# Reading a binder interface swap by swap: a minibinder on a SET domain-containing protein

The target was a SET domain-containing protein from Candidatus Pelagibacterales, possibly one domain of a longer chain. SET domains are best known as lysine methyltransferases. The binder was an 84-residue minibinder.

Target sequence: MYRPLPNQLTIRNSAIEGLGLFSEIKINKDSFIGVTHVKHETFPNSYIRTPLGGFYNHSENPNIIKMGMDIFPGYEFGKTLDLNSLSTISKKNEKNFKYLFLVSLKDIDPGQELVAQYTFYQF

Starting design: NDRKRVIVLMILLYIMRAIPDATKEELEEAYEQFSEQMEKWTESDTELDLKATLKSNGTKYKIYAKIIFDEDGDIWINVKIHKQ

Here is the predicted structure of the unmutated complex.
Amino acid sequence: MYRPLPNQLTIRNSAIEGLGLFSEIKINKDSFIGVTHVKHETFPNSYIRTPLGGFYNHSENPNIIKMGMDIFPGYEFGKTLDLNSLSTISKKNEKNFKYLFLVSLKDIDPGQELVAQYTFYQF
Amino acid sequence: NDRKRVIVLMILLYIMRAIPDATKEELEEAYEQFSEQMEKWTESDTELDLKATLKSNGTKYKIYAKIIFDEDGDIWINVKIHKQ
């Protein structure tokens, strides 16, 4: 399954490397951004990658984090995740899937590039 | 730090789906237990094993969260919840 890029994000030339992922709006810290990959357990070495998954760059000073779980997060773009506003997602997960997704670590202003730190990045 | 906070929030997402009747106060107690253990995380760790207890509506749960930092740089969060 192929998922479109959220309308609030765009792809531009990056000062870091090649193309990069940029926000057109304010994103508050601790906000859900989107699913980057869907992994099927029957074929665990293959991912279905969304456009979101292909365009962010590495930085030593990241403003997003990529994480994986066996539940579909189900939040809309920009939903702030905190203990006071978290709500139970009522939809059942599709069995046999794992999901990689992005969450903001910091406030991201309009025009800023979204960047992650790769755990095994080396000089 | 920011990454530790977001990881613990995602563990709570899992708990909220598994124990939908848990109150905010009960979830805050689990949050504090996981947050305290996340303070020991260093960037050299390849996995973390965290645990917490939660009592809700007379039922006691033991919650295990395994966080795996894989070779591709992805962070995997696996949660198991056992009713006591």
């Amino acid at each position: 399954m192929y998922r479109p890029l959220p309308n609030q994000l765009t792809i531009r030339n990056s000062a870091i490397e090649g193309l990069g992922l940029f926000s057109e709006i304010k994103i508050n810290k601790d906000s859900f951004i989107g699913v980057t990959h869907v992994k099927h357990e029957t074929f665990p070495n293959s991912y279905i990658r969304t456009p979101l998954g292909g365009f962010y760059n590495h930085s030593e000073n990241p403003n997003i984090i990529k994480m994986g779980m066996d539940i579909f997060p189900g939040y809309e773009f920009g939903k702030t995740l905190d203990l006071n506003s978290l709500s139970t997602i009522s939809k059942k997960n599709e069995k046999n899937f794992k999901y990689l997704f992005l969450v903001s670590l910091k406030d991201i202003d309009p025009g800023q590039e979204l960047v992650a730190q790769y755990t095994f990045y080396q000089f | 730090n920011d990454r530790k906070r977001v990881i613990v929030l995602m563990i709570l997402l899992y708990i909220m789906r598994a124990i939908p009747d848990a109150t905010k106060e009960e979830l805050e107690e689990a949050y504090e237990q996981f947050s305290e253990q996340m303070e020991k995380w260093t960037e050299s760790d390849t996995e973390l094993d965290l645990k917490a207890t939660l009592k809700s509506n007379g039922t006691k749960y033991k919650i295990y969260a395994k966080i795996i930092f894989d070779e591709d740089g992805d962070i995997w969060i696996n949660v198991k919840i056992h009713k006591q």

The structures here are computer models, and the binding outcomes were likewise estimated by computation from predicted interfaces; nothing was measured in the laboratory.

In the starting model, two parts of the binder did most of the work. Its helix 1 lay over a largely nonpolar surface of the target: V6 and M10 packed against M67, L12 against L83, and L13 against I71 and Y75. Near the start of that helix, the binder's R5 formed a salt bridge with the target's D30. The binder's strand 3 ran beside a target strand, where I75 and I77 made backbone-to-backbone hydrogen bonds with G68 and W76 lay against G68, K98 and L100. Helix 2 added smaller contacts, with K24 at N84 and E28 at L83.

Each trial below was built on the baseline, meaning the best design so far. A swap joined the baseline only if its trial was predicted to improve on it.

## Trial 1: M10L

This trial replaced M10, in the middle of helix 1, with leucine. Predicted binding was stronger than the baseline's, so L10 was carried forward. M10 had packed on the target's M67, L81 and F101; L10 kept M67 and F101, and packed on M69 instead of L81. Both side chains are nonpolar and suit this greasy patch, but the contacts alone do not say why leucine came out ahead.

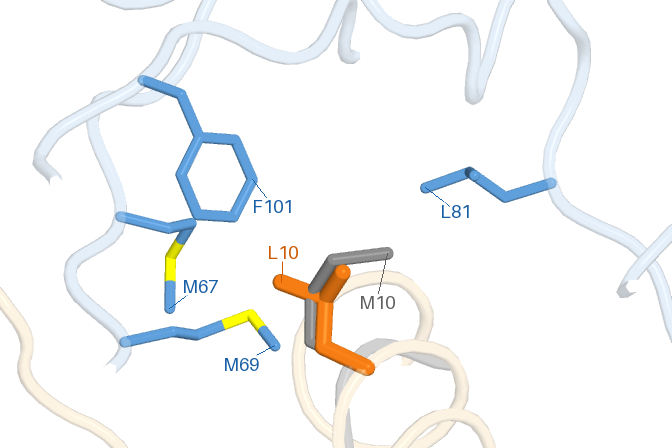
Close-up of M10L, with target residues M67, M69, L81 and F101. Each close-up shows one of several predicted models, with close polar atoms joined by dashes; the description keeps to bonds found in a majority of the models.

## Trial 2: W76F

Here W76, on strand 3, became phenylalanine. The variant was predicted to bind far more weakly, and the baseline kept its tryptophan. W76 had packed on the target's G68, K98 and L100. With F76, the model found no dependable placement against the target, so there were no new contacts to compare. Phenylalanine is also aromatic but smaller, and the likely problem was lost bulk at this spot.

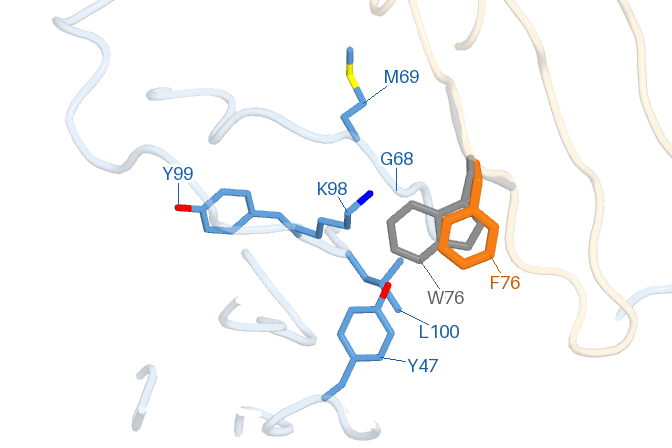
Close-up of W76F, with target residues Y47, G68, M69, K98, Y99 and L100.

## Trial 3: D2E

D2, near the start of helix 1, was exchanged for glutamate. The predicted effect was strongly negative, and D2 stayed. In the baseline this residue packed on the target's L105; the variant gave no trustworthy pose in which to look for a replacement contact. Glutamate carries the same charge on a slightly longer side chain, so a drop this large is surprising. The single known contact does not explain it.

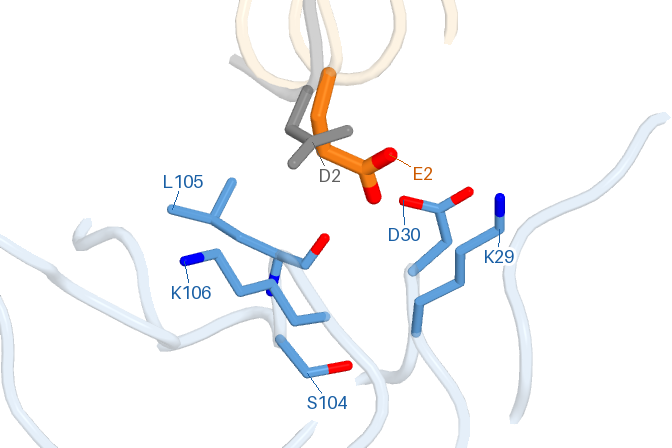
Close-up of D2E, the variant laid onto the earlier design's pose, with target residues K29, D30, S104, L105 and K106.

## Trial 4: I77N

This swap put asparagine in place of I77 on strand 3. Predicted binding was far weaker, and the baseline was unchanged. I77 had packed on the target's M67 while its backbone hydrogen-bonded with the backbone of G68. The model could not place the N77 variant with any confidence. Asparagine is polar, and probably a poor substitute for isoleucine beside a nonpolar methionine.

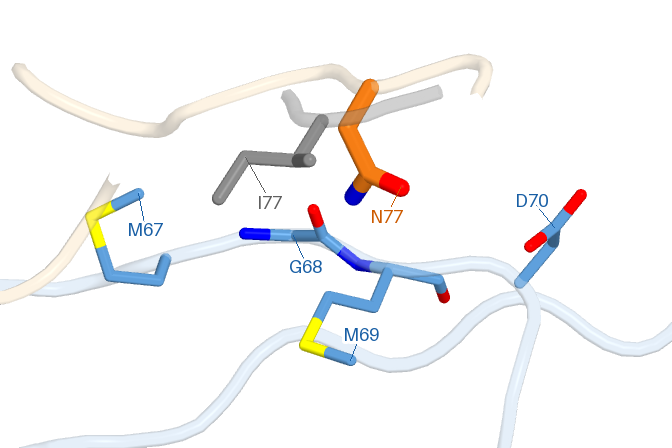
Close-up of I77N, the variant laid onto the earlier design's pose, with target residues M67, G68, M69 and D70.

## Trial 5: M16K, E28K, D70L, D74T

Four swaps were made together: M16K on helix 1, E28K on helix 2, D70L on strand 2 and D74T on strand 3. The combination was predicted to bind more tightly, and all four joined the baseline.

K16 still packed on the target's L86 but no longer on S87. Position 28 went from packing on L83 to grazing it, and position 70 moved from a light touch on Y121 to one on F120. D74 gave up its salt bridge with the target's K66 and its contact with L100, while T74 packed on K66. Elsewhere, the binder's R17 gained a salt bridge with E94 and a side-chain hydrogen bond to the backbone of F72, while Y14 lost its hydrogen bond to D70. With gains and losses mixed, the contacts do not show which swap mattered.

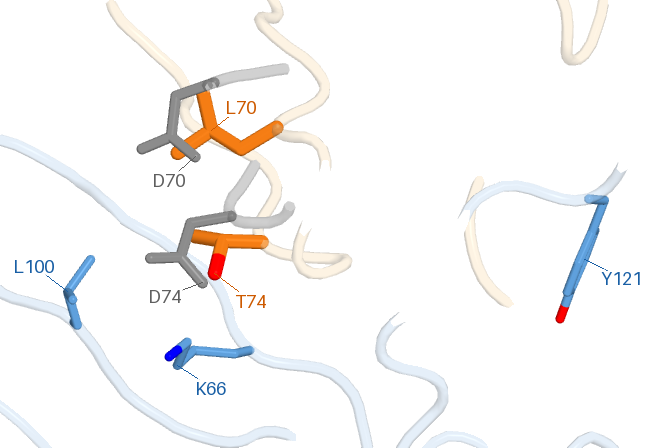
Close-up of D74T and D70L, with target residues K66, L100 and Y121.

## Trial 6: E71K

E71, in a loop of the binder, was changed to lysine. The predicted effect was close to nil, and E71 remained in the baseline. The glutamate had only brushed the target's Y118, T119 and F120, and K71 still skimmed the first two. Away from the swap, R17 lost its packing on I89 and its salt bridge with E94. Even a reversal of charge made little difference, probably because this side chain touched the target so lightly.

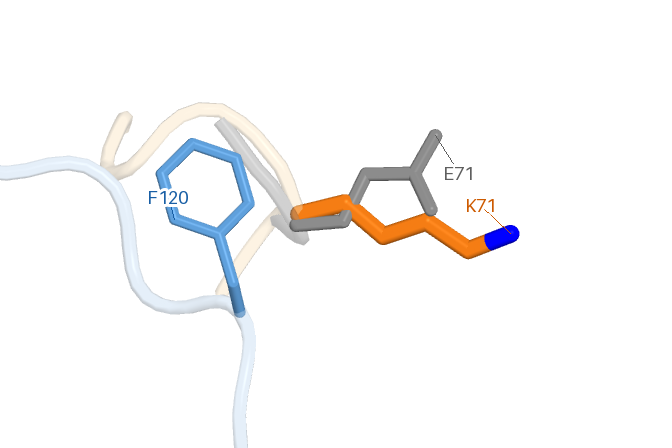
Close-up of E71K, with target residue F120.

## Trial 7: I75V

On strand 3, I75 was shortened to valine. Predicted binding was essentially unchanged, so the isoleucine was kept. V75 held every contact I75 had made: packing on the target's I65 and M67, and backbone-to-backbone hydrogen bonds with K66 and G68. Valine is slightly smaller but just as nonpolar, which probably explains why the exchange was tolerated.

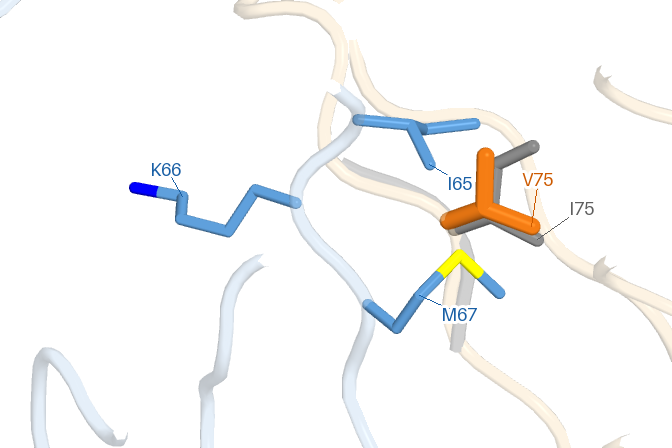
Close-up of I75V, with target residues I65, K66 and M67.

## Trial 8: K24L

K24, on helix 2, was replaced by leucine. The variant was predicted to bind about as tightly as the baseline, which kept its lysine. K24 had packed on the target's N84 alone, whereas L24 reached L83, N84 and S87. Those extra contacts brought no predicted gain. Two of these three neighbors are polar, so a nonpolar side chain may have had little to win here.

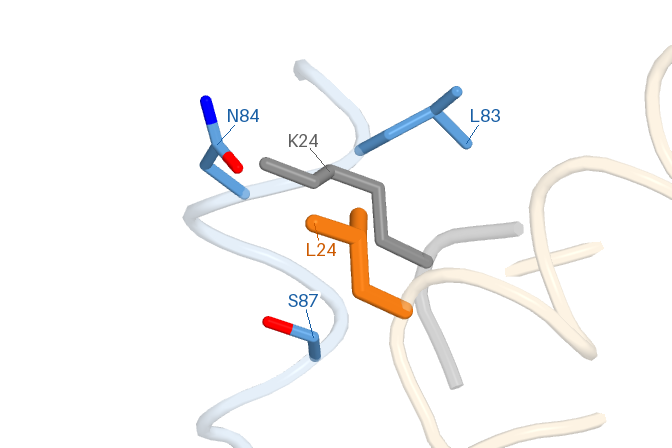
Close-up of K24L, with target residues L83, N84 and S87.

## Trial 9: L9R, L10M, K24R, I77W

This trial combined L9R and L10M on helix 1, K24R on helix 2 and I77W on strand 3. The predicted effect was strongly negative, and none of the four was adopted.

R9 formed a salt bridge with the target's D30, and its side chain hydrogen-bonded to the backbone of L81, but the packing on L83 was gone. M10 lost contact with M69 and L81. R24 only grazed L83 and N84. W77 still packed on M67 and M69, though the backbone pairing with G68 disappeared. The new charged contact evidently did not make up for the rest, but the blame cannot be assigned to any one swap.

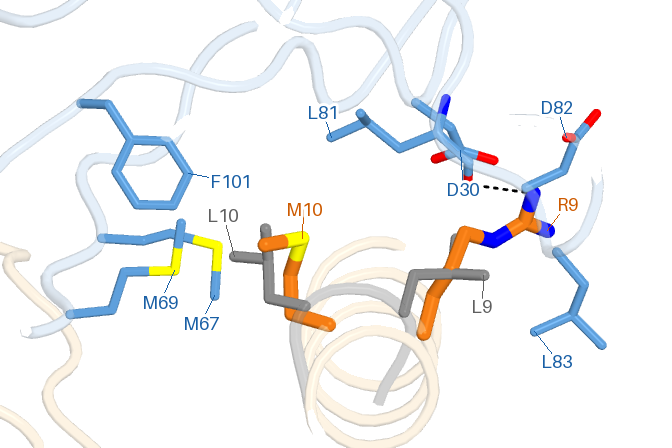
Close-up of L10M and L9R, with target residues D30, M67, M69, L81, D82, L83 and F101.

## Trial 10: E43F

In another loop of the binder, E43 became phenylalanine. Predicted binding was about the same, and E43 stayed. The glutamate had just reached the target's Y121, while F43 packed on F123. One aromatic ring against another is reasonable chemistry, yet this added contact did not register as a predicted improvement. It may lie too far from the main interface to count for much.

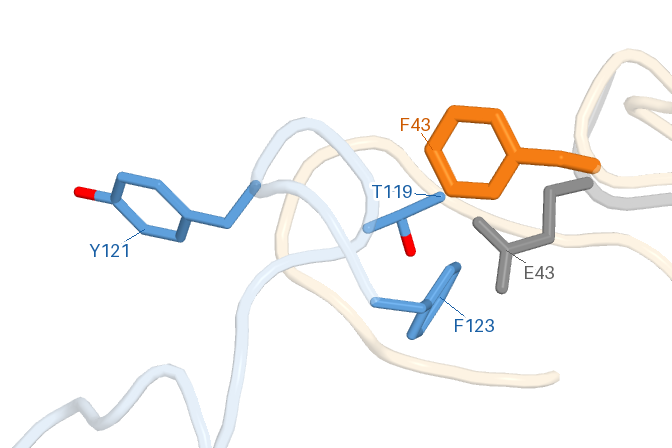
Close-up of E43F, with target residues T119, Y121 and F123.

## Trial 11: L10M, E71K, W76F, N78K

Four swaps were tested at once: L10M on helix 1, E71K in the loop, and W76F and N78K on strand 3. The set was predicted to bind more weakly, and the baseline stood.

M10 kept M67, M69 and F101 but lost L81. F76 held on to G68 and L100, picked up F97, and lost M69 and K98. K71 now packed on Y121 and F123, and K78 still just touched D70. The smaller ring at position 76 may have contributed, but this combination cannot prove it.

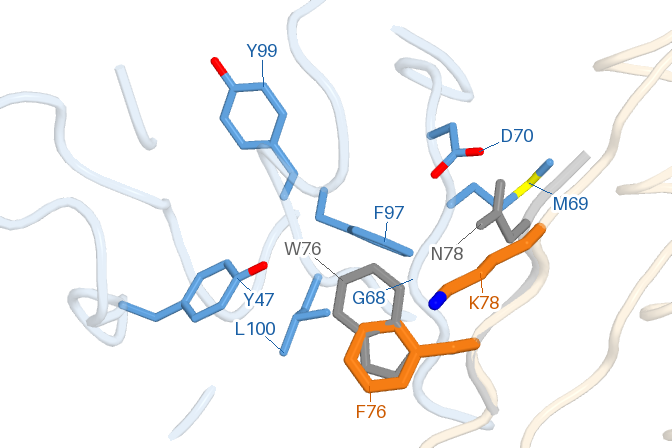
Close-up of W76F and N78K, with target residues Y47, G68, M69, D70, F97, Y99 and L100.

## Trial 12: R17F, P20I, T74W, N78H

This group placed R17F on helix 1, P20I in the loop after it, and T74W and N78H on strand 3. The variant was predicted to bind far more weakly, and all four were dropped.

In the baseline, R17 made a salt bridge with the target's E94, packed on I89, and used its side chain to hydrogen-bond to the backbone of F72 and P73. T74 packed on K66, while P20 and N78 made only passing contact with T88 and D70. No reliable pose emerged for the variant. Phenylalanine cannot replace arginine's charge, which may be part of the reason, but the four effects cannot be separated.

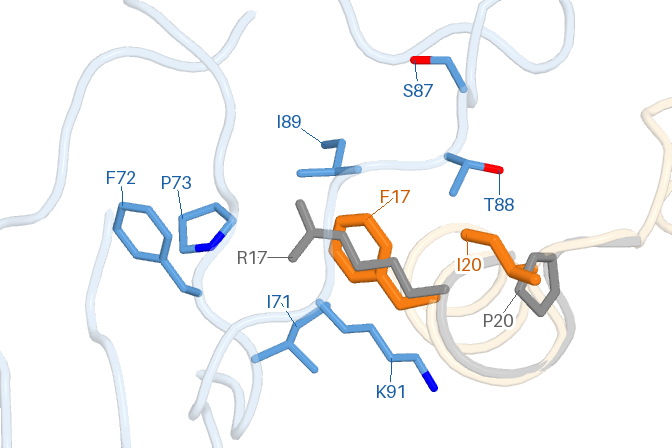
Close-up of R17F and P20I, the variant laid onto the earlier design's pose, with target residues I71, F72, P73, S87, T88, I89 and K91.

## Trial 13: E71L

E71 was exchanged for leucine. No meaningful change in binding was predicted, and the glutamate was retained. L71 still brushed the target's T119 and F120 but no longer reached Y118. A nonpolar side chain was neither helped nor penalized, as might be expected where contact is so slight.

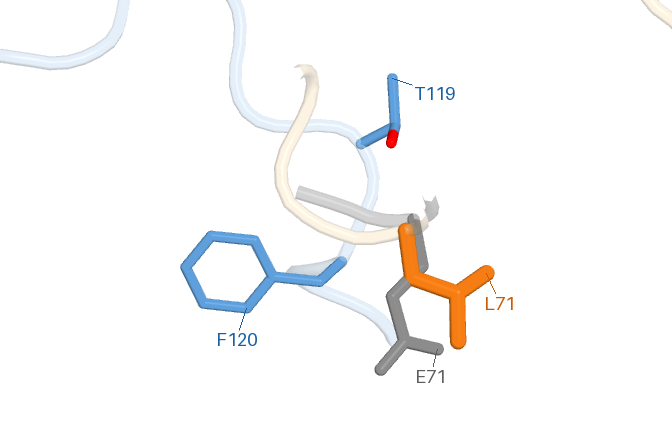
Close-up of E71L, with target residues T119 and F120.

## Trial 14: E71T

The same loop position was given threonine, which is small and uncharged. The predicted effect was again negligible, and E71 stayed in the baseline. T71 lightly touched the same three target residues as before: Y118, T119 and F120. With those faint contacts unchanged, a flat result is unsurprising.

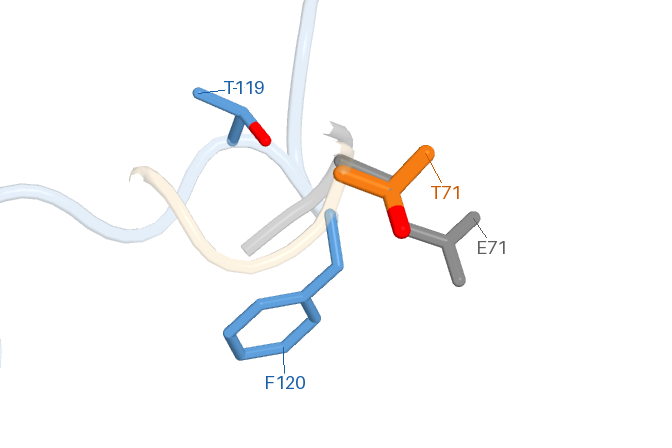
Close-up of E71T, with target residues T119 and F120.

## Trial 15: K28R

K28, on helix 2, was changed to arginine. Predicted binding held level, and the lysine was kept. K28 had skimmed the target's L83; R28 did the same and also came near N84. Both side chains are long and positively charged, so little was likely to change.

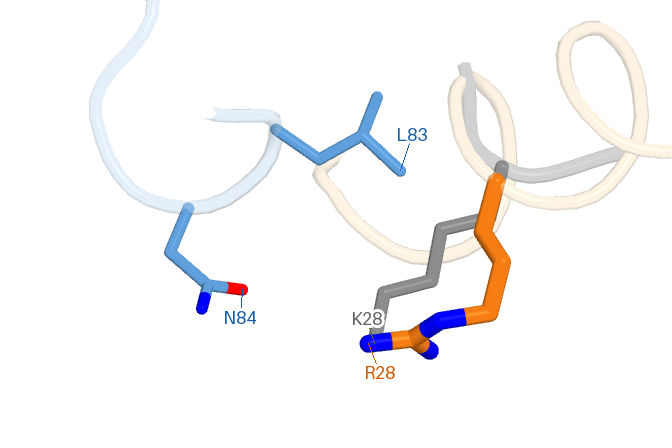
Close-up of K28R, with target residues L83 and N84.

## Trial 16: L10F, L12I, E43R, D72V

This trial joined L10F and L12I on helix 1 with E43R and D72V in the loops. The combination was predicted to bind about as tightly as the baseline, and none of its swaps was carried forward.

F10 kept all four of L10's partners, M67, M69, L81 and F101, and added V103. I12 stayed on L83 and gained L86. V72 packed on Y118 but gave up D72's salt bridge with the target's K66, and R43 had no lasting contact. Gains and losses may have offset one another.

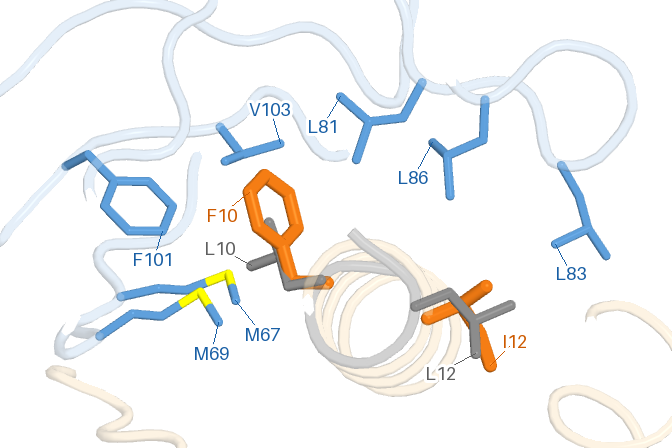
Close-up of L10F and L12I, with target residues M67, M69, L81, L83, L86, F101 and V103.

## Trial 17: T74A

T74, on strand 3, was trimmed to alanine. Predicted binding was much the same, and threonine stayed. A74 still packed on the target's K66, as T74 had. The threonine's hydroxyl group therefore seems to have added little here.

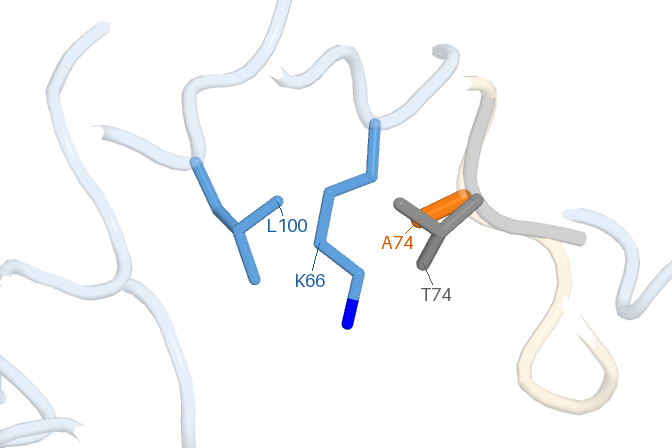
Close-up of T74A, with target residues K66 and L100.

## The design that came out ahead

The best design overall was the baseline set in trial 5. It differed from the start by M10L, M16K, E28K, D70L and D74T, and its predicted binding was far stronger.

Final design: NDRKRVIVLLILLYIKRAIPDATKEELKEAYEQFSEQMEKWTESDTELDLKATLKSNGTKYKIYAKIIFLEDGTIWINVKIHKQ

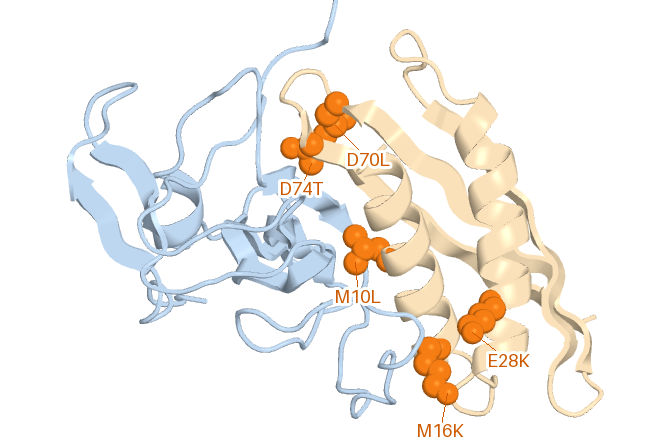
The whole final complex, target in pale blue and binder in pale orange, with the side chains that differ from the start as orange spheres.

## What this target wants from a binder

The predictions favor a nonpolar face on helix 1, set against the target's M67, M69, L81, L83 and F101. At position 10, leucine beat methionine when tested alone, and phenylalanine was tolerated as part of a group. L9 and L12 belong to the same face, though neither was tested by itself.

On strand 3, the predictions favor tryptophan at position 76, over G68, M69, K98 and L100. Phenylalanine there did far worse alone and worse in a group. Position 77 calls for a nonpolar side chain that keeps the backbone pairing with G68; asparagine failed alone, and tryptophan appeared only in a losing group. Position 75 accepted either isoleucine or valine.

Charge seems to matter more selectively. R5 faces D30 and R17 faces E94, both sensible pairings, but R5 was never varied. R17's salt bridge disappeared in the E71K trial without a predicted cost, so its value remains uncertain. D2 is best left alone, even though its contacts do not explain why.

Positions 24, 28, 43 and 71 offered little leverage: no single swap there changed the prediction noticeably. Position 74 tolerated alanine, while tryptophan was seen only in a losing group. For this target, the predictions favor protecting the nonpolar helix face and the paired strand before polishing the edges.